Client: These are the two sequences I'm working from. Residues are numbered sequentially along each chain, with HC for the heavy chain and LC for the light.
Target, inosine-5'-monophosphate dehydrogenase from Euryarchaeota, possibly one domain of it: MPLRETTRGPRVLDIMDRKVIAIREDEEIRAAAQKLLKGETNHLPVINTTGQLVGIVTTYDISKAVVSPGKASLVRDIMKKKVITTMPEEAVDVAVRKLEQYNISALPVVDGEKRVIGMLTAMNLGKLFGRWLK
Starting antibody Fv: VH: QVQLQESGPGLVKPSQTLSLSCTVSGGSVDDYDAAWSWIRQYPGKGLEWIGYILNDVITNYNPSLKSRITISQHTSENQFSLKLNSVTVADTAVYYCARVHLTGYSGDAFDIWGQGTMVTVSS VL: QSVLTQPPSASGSPGQSVTISCTGTSSDVWRMKYLSWYQHHPGKAPKLIISEATKRASGVPDRFSGSKSGNTASLTVSGLQAEDEAEYYCSSFDSSLRTVFGGGTKLTVL

This is the structural model for those sequences.
């Protein structure tokens, strides 16, 4: 298992998914659905025009919008604006506690400018744990 | 096999915008496993990273250049592009497009490069 | 902003081994495992040689090897051949995943 030279345990950077599939807040809900399907992912971080995280949208949010009688058409209309995040230098065990504490399955990884640079999911953790035991 | 080829003008006047395209062949620019990148080399100097675009919307730029850079994905032409505003002689370089193949969690590198195109900024 | 320091030149005779270093700051120790090496012959495209500090890219001969210790990565070219004469660049990234290249090392085969 690749540990840091200082033996402080793994960091989010070591296990995060760099294949970030994201969407702009001013795109249509259909585009979000298409990205979720093509990317085989359940979570899309939502970004503004400078690449900063402004929300998150899930397959559940899309489904809920589809069955609602309202006139939501854009990602910003349905996204969750309160997003729990992590950072590349954060310890993995801290990130795991965030997932458990907030009962969520994904954490966008952001840099110091709140730009989205990765995703950490419960599935990522499961895959790392499998490789770790080998 | 994925291949990359740069195209654009070889000569640009100072204060103008440099526009380059990179054509992707043997694969799709709309590939979620790839970060599409630009790198340059000034004559007699080393490589300088310019930036990348990932997933059509995620961009990351060299901080020293970021106010002048726009990298865009053009899915219908199977291309991605670089615009660099307000060029000076200091922007004279060989420009490369390159791919980072994203394998998931760590350690990705520029595994495919274009042949490069020389751009001279001169009046 | 991270800096990767390489010697500007290196040389060796055919059949010898040459090692090129790439040194980051003390704060870069944890990122050295993600370091890559590129070979660049003038007039041609750069070529990936090593990724993840030690992993040879497909088609790269066994005589190219990478290692790391602390904040220093090394590329070793053994059994030196004339075609190994090229520029060699190390590369890693900062905390925002922005790429950093070393200054490059010109390897001369004597």
């Amino acid at each position: 298992m690749p540990l840091r030279e200082t033996t402080r345990g793994p960091r989010v950077l070591d296990i995060m998914d760099r294949k970030v599939i994201a969407i702009r807040e001013d795109e249509e809900i259909r585009a979000a659905a298409q990205k979720l399907l093509k990317g085989e992912t359940n979570h899309l971080p939502v970004i503004n025009t400078t690449g900063q995280l402004v929300g998150i949208v899930t397959t559940y949010d899309i489904s809920k919008a589809v069955v609602s009688p309202g006139k939501a058409s854009l990602v910003r209309d349905i996204m969750k604006k309160k997003v729990i995040t992590t950072m590349p230098e954060e310890a993995v065990d801290v990130a795991v506690r965030k997932l458990e504490q907030y009962n969520i399955s994904a954490l966008p990884v952001v840099d110091g400018e709140k730009r989205v640079i990765g995703m950490l999911t419960a599935m990522n953790l499961g895959k790392l744990f499998g490789r770790w035991l080998k | 096999q994925v291949q990359l080829q740069e195209s654009g003008p070889g000569l640009v006047k100072p204060s103008q915008t440099l526009s380059l395209s990179c054509t992707v062949s043997g694969g799709s620019v709309d590939d979620y496993d790839a970060a599409w990148s630009w790198i340059r080399q000034y004559p007699g100097k080393g490589l300088e990273w310019i930036g990348y675009i990932l997933n059509d919307v995620i961009t990351n730029y060299n901080p020293s250049l970021k106010s002048r850079i726009t990298i865009s994905q053009h899915t219908s032409e199977n291309q991605f592009s670089l615009k660099l505003n307000s060029v000076t002689v200091a922007d004279t370089a060989v420009y490369y497009c390159a791919r980072v193949h994203l394998t998931g969690y760590s350690g990705d590198a520029f595994d495919i490069w274009g042949q490069g195109t020389m751009v001279t900024v001169s009046s | 902003q991270s800096v990767l320091t390489q010697p500007p030149s290196a040389s060796g005779s055919p059949g010898q081994s040459v090692t090129i270093s790439c040194t980051g700051t003390s704060s870069d120790v944890w990122r050295m495992k993600y370091l890559s090496w590129y070979q660049h012959h003038p007039g041609k495209a750069p070529k990936l040689i090593i990724s993840e500090a030690t992993k040879r890219a497909s088609g790269v001969p066994d005589r190219f090897s990478g290692s790391k210790s602390g904040n220093t990565a090394s590329l070793t070219v053994s059994g030196l051949q004339a075609e190994d004469e090229a520029e060699y660049y190390c590369s890693s990234f900062d905390s925002s995943l922005r790429t950093v290249f070393g200054g490059g090392t010109k390897l001369t085969v004597l």
What does the binding site look like?

Consultant: It is a mixed surface. Target I21, A22, I47 and I117 offer greasy patches, ringed by basic residues such as R18, K19, K38 and R115, with acidic D14, D111 and E113 among them. In the starting model, HC D30 and D33 pair with K38 and K19, HC V57 and I58 cover A22, and LC L97 sits against M16, R18 and I117. Everything here is computed, not measured: the poses are predicted, and each mutation's effect is inferred from how favorably a structure prediction model rates the interface.

Client: Take HC Y32L/I58V first. HC Y32 lies against target I21, K38 and G39, and HC I58 against V20 and A22. Is this mutant worth synthesizing if my goal is tighter predicted binding?

Consultant: Probably not; predicted binding is about the same, so the baseline stays. L32 still reaches I21 and K38, and V58 keeps V20. The model loses HC D30's salt bridge to K38 and HC N60's hydrogen bond to R115, but HC L54 now packs against K19 and V20, which may compensate.

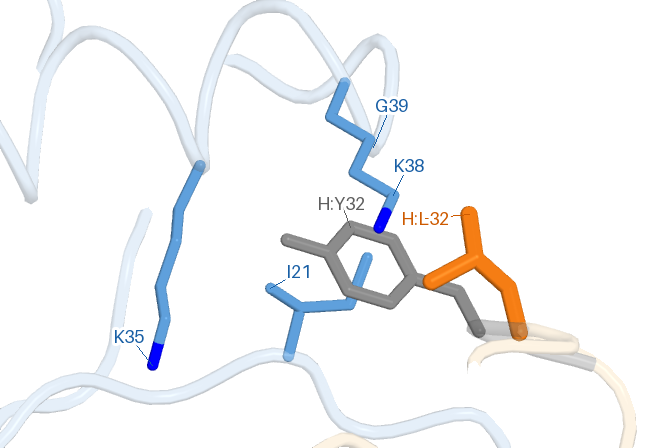
HC Y32L beside target I21, K35, K38 and G39, with the old side chain gray, the new one orange and the target's residues blue. Each close-up shows one of several predicted models, with close polar atoms joined by dashes; the text goes by what most predictions agree on, which may be fewer bonds.

Client: I'm tempted to drop HC I58V on its own from the panel. I58 packs against target V20 and A22. Would I be missing a mutant with better predicted binding?

Consultant: No, it is predicted to bind about the same, and the baseline is unchanged. V58 makes only slight contact with V20, A22 and V116. Valine is just a little smaller than isoleucine and equally greasy, which probably explains the small effect. HC L54 also gains contact with V20, and HC D108 a salt bridge with R18.

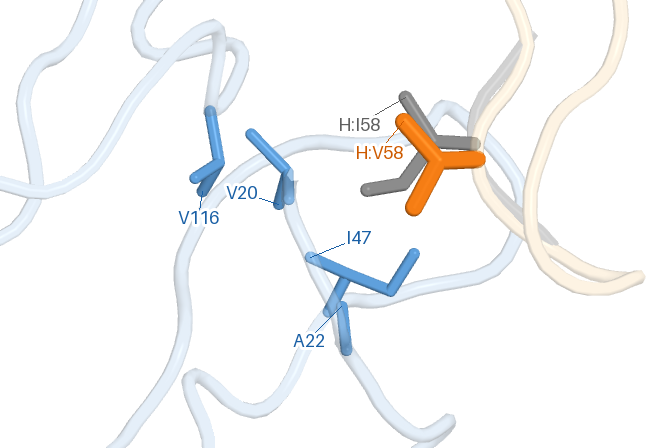
HC I58V beside target V20, A22, I47 and V116.

Client: Next is HC D56E/LC L97N. HC D56 only grazes target R24, while LC L97 packs against M16, R18 and I117. Is the mutant predicted to strengthen or weaken binding?

Consultant: Predicted to weaken it, by a wide margin, so the baseline holds. Neither new side chain is placed reliably enough to read its contacts. Swapping greasy L97 for a polar asparagine looks the likelier problem, since D56E keeps the charge, but the pair was never separated.

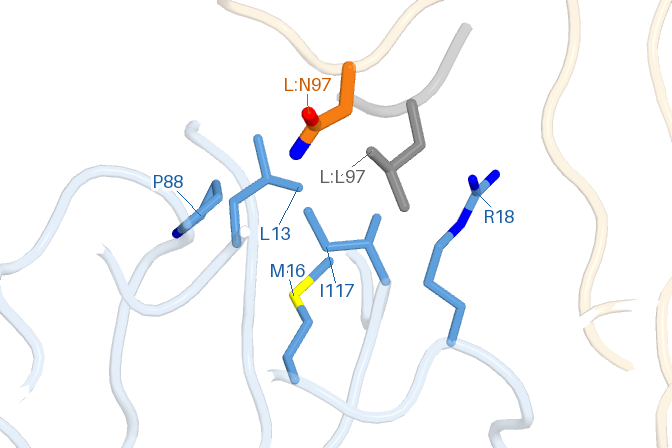
LC L97N, laid onto the earlier design's pose, near target L13, M16, R18, P88 and I117.

Client: And HC N60Y/Y105E? HC N60 hydrogen-bonds to target R115, and HC Y105 packs against I15, K127 and R131. Is this predicted to be the better binder?

Consultant: No, it is predicted to be worse, and the baseline stays. Y60 packs against R115 and I117, but E105 finds no steady partner on the target. LC S96 also loses its hydrogen bond to D111. The lost contacts at 105 may matter, though the two mutations can't be told apart here.

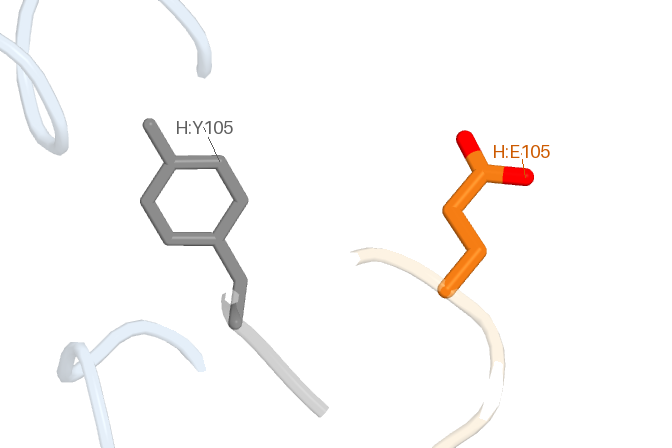
HC Y105E, with the old binder laid onto the new pose; no target residue is close enough to be drawn.

Client: What about HC Y32S/LC L35A? HC Y32 covers target I21, K38 and G39, whereas LC L35 has no steady target contact. Is it worth synthesizing for a predicted gain in binding?

Consultant: Probably not, since predicted binding looks unchanged, and the baseline carries on. S32 just brushes K19, A35 touches nothing on the target, and HC N55 loses its packing on I21. The contacts alone don't explain why so much lost surface costs so little. It does suggest that the ring at HC 32 contributes less than its contacts imply.

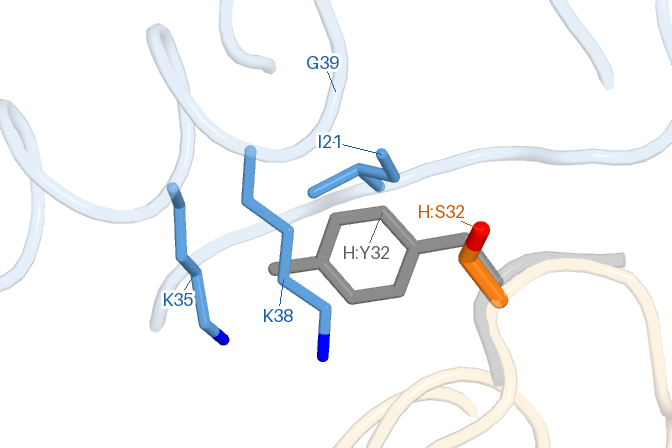
HC Y32S beside target I21, K35, K38 and G39.

Client: I could leave out LC S95M. S95 makes only slight contact with target P88, D111 and I117. Would that mean missing a mutant with better predicted binding?

Consultant: Yes, keep it; it is predicted to bind better, and it becomes the new baseline. M95 packs against L13, P88 and E89, so a long, greasy side chain probably covers surface that the small serine left open. HC D108 also forms a salt bridge with R18 in this model.

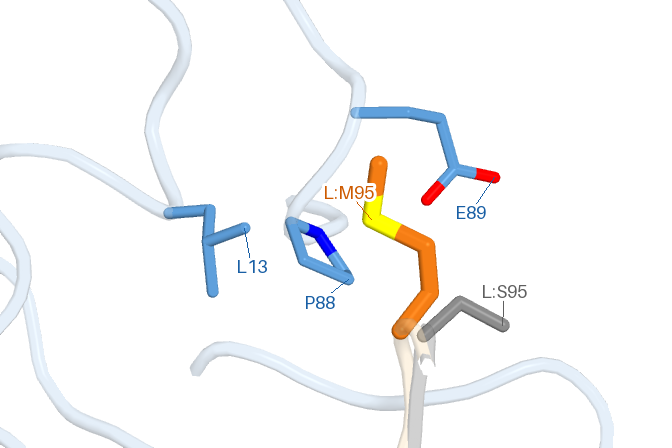
LC S95M beside target L13, P88 and E89.

Client: With M95 in the baseline, consider LC S27D. S27 has no steady contact with the target. Is this mutation predicted to strengthen or weaken binding?

Consultant: Neither; predicted binding stays about the same, and so does the baseline. D27 makes no steady contact either, so the added charge probably has nothing nearby to work on.

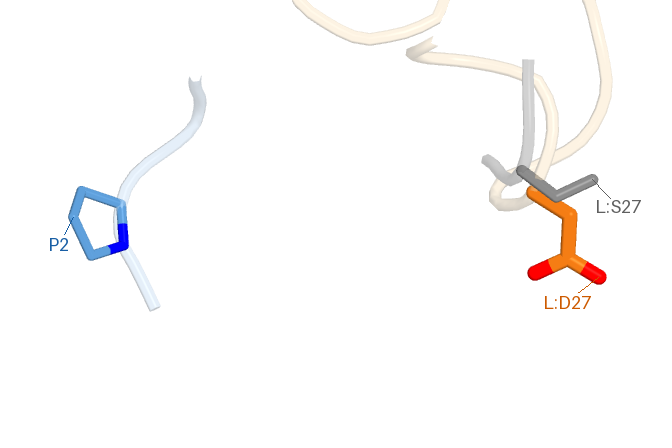
LC S27D, with target P2 drawn nearby.

Client: Now HC N60R/LC S96N. HC N60 hydrogen-bonds to target R115, and LC S96 both packs against D111 and hydrogen-bonds to it. Is this predicted to be the better binder?

Consultant: No, it is predicted to be far worse, and the baseline remains. Neither new side chain has a trustworthy position. One plausible cause is that R60 puts a positive charge close to R115, where like charges repel, but S96N could share the blame.

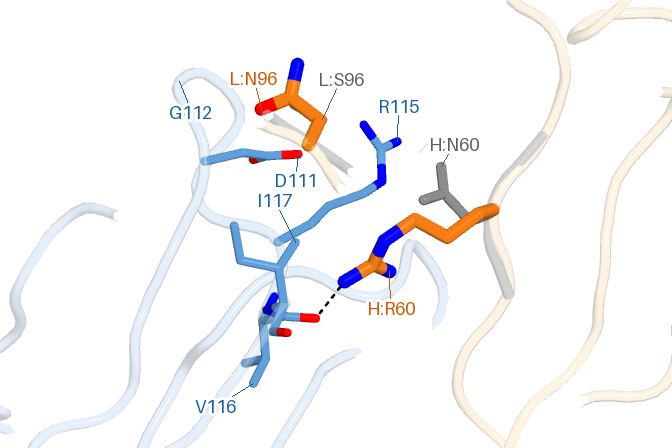
HC N60R and LC S96N near target D111, G112, R115, V116 and I117.

Client: HC N55K/V57T, then. HC N55's side chain hydrogen-bonds to the backbone of target V20, and HC V57 packs against A22 and I47. Worth making if I want stronger predicted binding?

Consultant: No, predicted binding is much weaker, so the baseline is kept. The antibody settles in a different pose, where K55 only skims L133, and residue 57 meets R8 through a backbone-to-backbone hydrogen bond. A lysine amid so many basic target residues is a likely source of trouble, though V57T can't be cleared.

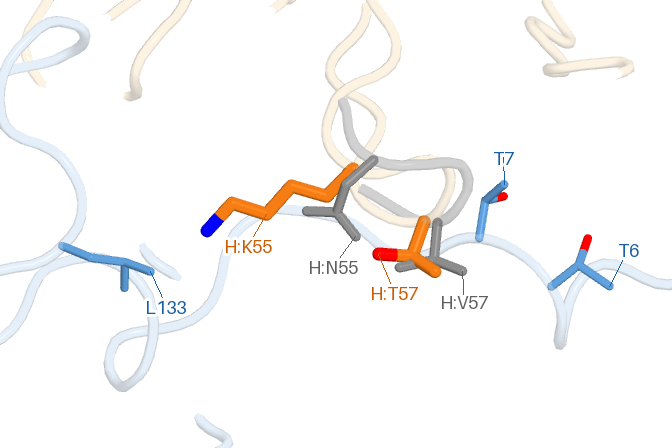
HC V57T and N55K near target T6, T7 and L133, with the old binder laid onto the new pose.

Client: I may cut HC V57I/LC K33Y. HC V57 packs against target A22 and I47, and LC K33 has a salt bridge with D14. Would I lose a mutant with better predicted binding?

Consultant: Yes, keep it; the mutant is predicted to bind better and becomes the baseline. I57 now reaches A22, I23, R24 and I47, while Y33 gives up the salt bridge and packs against M1 and E5. The larger greasy side chain at HC 57 probably helps, but the model can't divide the credit between the two.

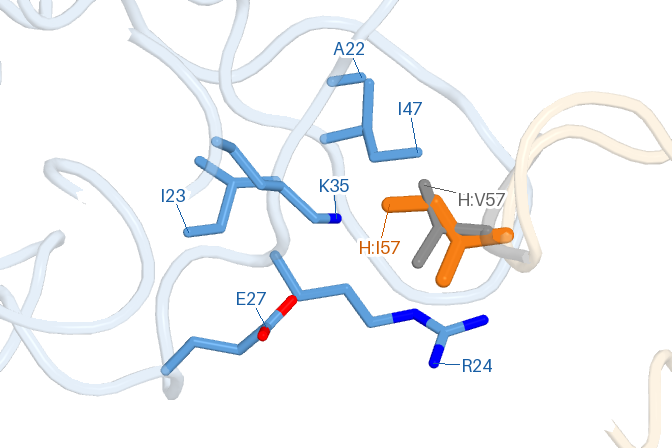
HC V57I beside target A22, I23, R24, E27, K35 and I47.

Client: On that baseline, HC L54Q/I58V. HC L54 lightly touches target R18 and V20, and HC I58 packs against V20 and A22. Does the prediction point to stronger or weaker binding?

Consultant: Stronger, by the prediction, and this mutant is the new baseline. Q54's side chain hydrogen-bonds to the backbone of R18 and V20 and packs on V20, while V58 keeps V20. HC D30's salt bridge to K38 disappears. Because I58V alone made little difference on the starting design, Q54 is the likelier contributor, though it was not tested by itself.

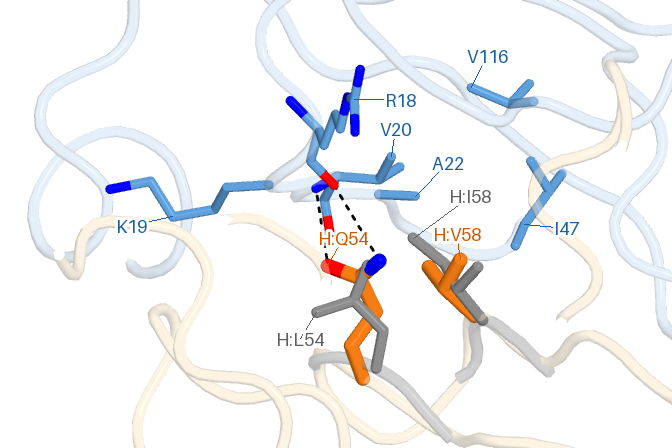
HC I58V and L54Q beside target R18, K19, V20, A22, I47 and V116.

Client: Suppose I revert two light-chain positions with LC Y33K/M95S. Y33 packs against target R4, and M95 against L13 and P88. Is that predicted to be the better binder?

Consultant: No, predicted worse, so both Y33 and M95 stay. K33 recovers its salt bridge with D14, yet that doesn't rescue the mutant. S95 is left with only faint contacts, and HC D108 and LC L97 lose their packing on R18. The lost greasy cover at 95 is a reasonable explanation, in line with the gain from S95M alone.

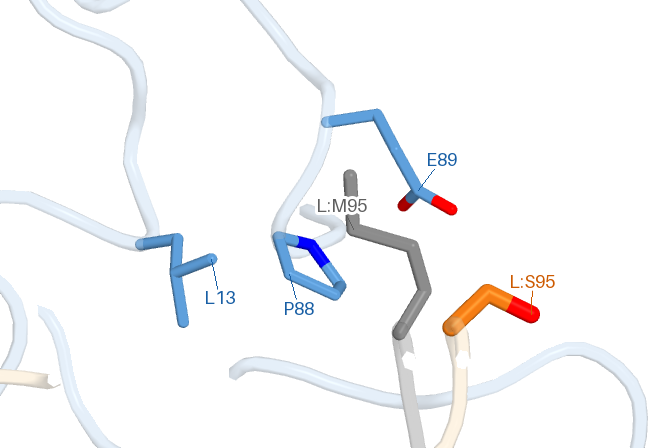
LC M95S beside target L13, P88 and E89.

Client: LC Y34A removes a busy side chain: Y34 hydrogen-bonds to target R4 and D14 and packs against R4, L13 and R18. Is it worth synthesizing for better predicted binding?

Consultant: No, it is predicted to be a weaker binder, and the baseline stands. A34 has no steady target contact, and HC D108 loses its salt bridge with R18. As a single mutation, this is fairly clean evidence for the tyrosine: alanine can replace neither its ring nor its hydroxyl.

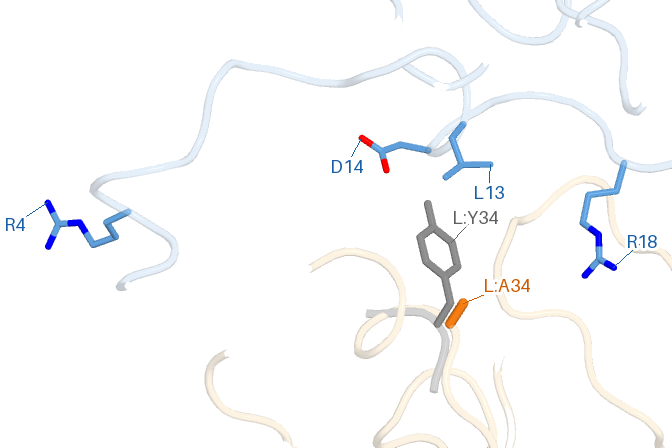
LC Y34A beside target R4, L13, D14 and R18.

Client: Could I skip HC Y32H/N60V without losing a predicted improvement? Y32 packs against target I21, K38 and G39, and N60 hydrogen-bonds to R115.

Consultant: Yes, drop it; predicted binding declines sharply, and the baseline is unchanged. H32 keeps I21 and K38, but V60 has no steady contact, and HC D30's backbone hydrogen bond to K38 is gone. Valine's side chain can't hydrogen-bond to R115, so N60V is the likelier culprit, given how well position 32 tolerated other changes.

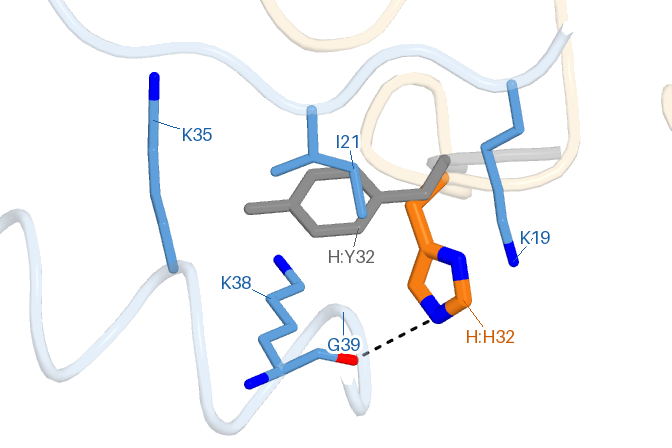
HC Y32H beside target K19, I21, K35, K38 and G39.

Client: And HC I57T, alone? I57 packs against target A22, I23, R24 and I47. Is predicted binding stronger or weaker?

Consultant: Weaker, according to the prediction, so I57 stays. T57 hydrogen-bonds to K35 and still packs on I47, but it loses A22, I23 and R24. Threonine is smaller and more polar, and the new hydrogen bond apparently doesn't make up for the lost greasy contact.

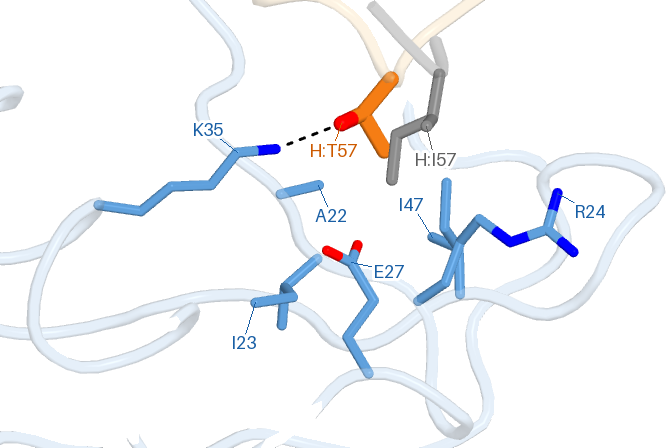
HC I57T beside target A22, I23, R24, E27, K35 and I47.

Client: Which design comes out on top?

Consultant: The HC L54Q/I58V mutant, which also carries HC V57I, LC K33Y and LC S95M. It is predicted to be far better than the starting design, with a confidently modelled interface.
Final design: VH: QVQLQESGPGLVKPSQTLSLSCTVSGGSVDDYDAAWSWIRQYPGKGLEWIGYIQNDIVTNYNPSLKSRITISQHTSENQFSLKLNSVTVADTAVYYCARVHLTGYSGDAFDIWGQGTMVTVSS VL: QSVLTQPPSASGSPGQSVTISCTGTSSDVWRMYYLSWYQHHPGKAPKLIISEATKRASGVPDRFSGSKSGNTASLTVSGLQAEDEAEYYCSSFDMSLRTVFGGGTKLTVL

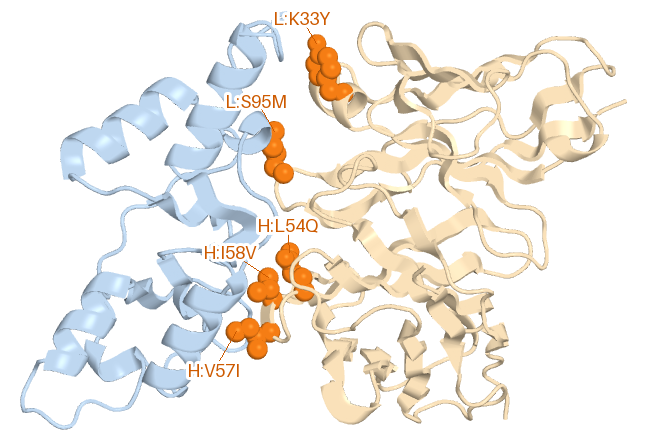
The whole final complex, target pale blue and binder pale orange, with the side chains that differ from the start as orange spheres.

Client: So what does this target want from a binder?

Consultant: The predictions favor greasy side chains over its greasy patches. HC 57 wants isoleucine over threonine, facing A22, I23 and I47. LC 95 wants methionine over serine, against L13 and P88. LC L97 is best left alone, though its one replacement came with another mutation. HC 58 accepts valine or isoleucine.

Polar groups are favored where they have a definite partner. LC Y34 earns its place with R4, D14 and L13. HC Q54 probably helps by bonding to the backbone of R18 and V20. HC N60, facing R115, looks worth keeping: tyrosine, arginine and valine all came with predicted losses, but always alongside a second mutation. HC N55 and LC S96 deserve similar caution, on thinner evidence.

For charge, the models pair acids with the target's basic rim: HC D33 with K19, and HC D108 with R18. Those acids were never mutated, so their value is inferred from contacts alone. Avoid adding positive charge at HC 55 or 60. LC 33 shows that a salt bridge isn't automatically worth having, since the best design gives one up for tyrosine, though that swap was never isolated. HC 32 is forgiving, with leucine and serine both tolerated, and LC S27 has no steady target contact, so neither is an obvious place to look for gains.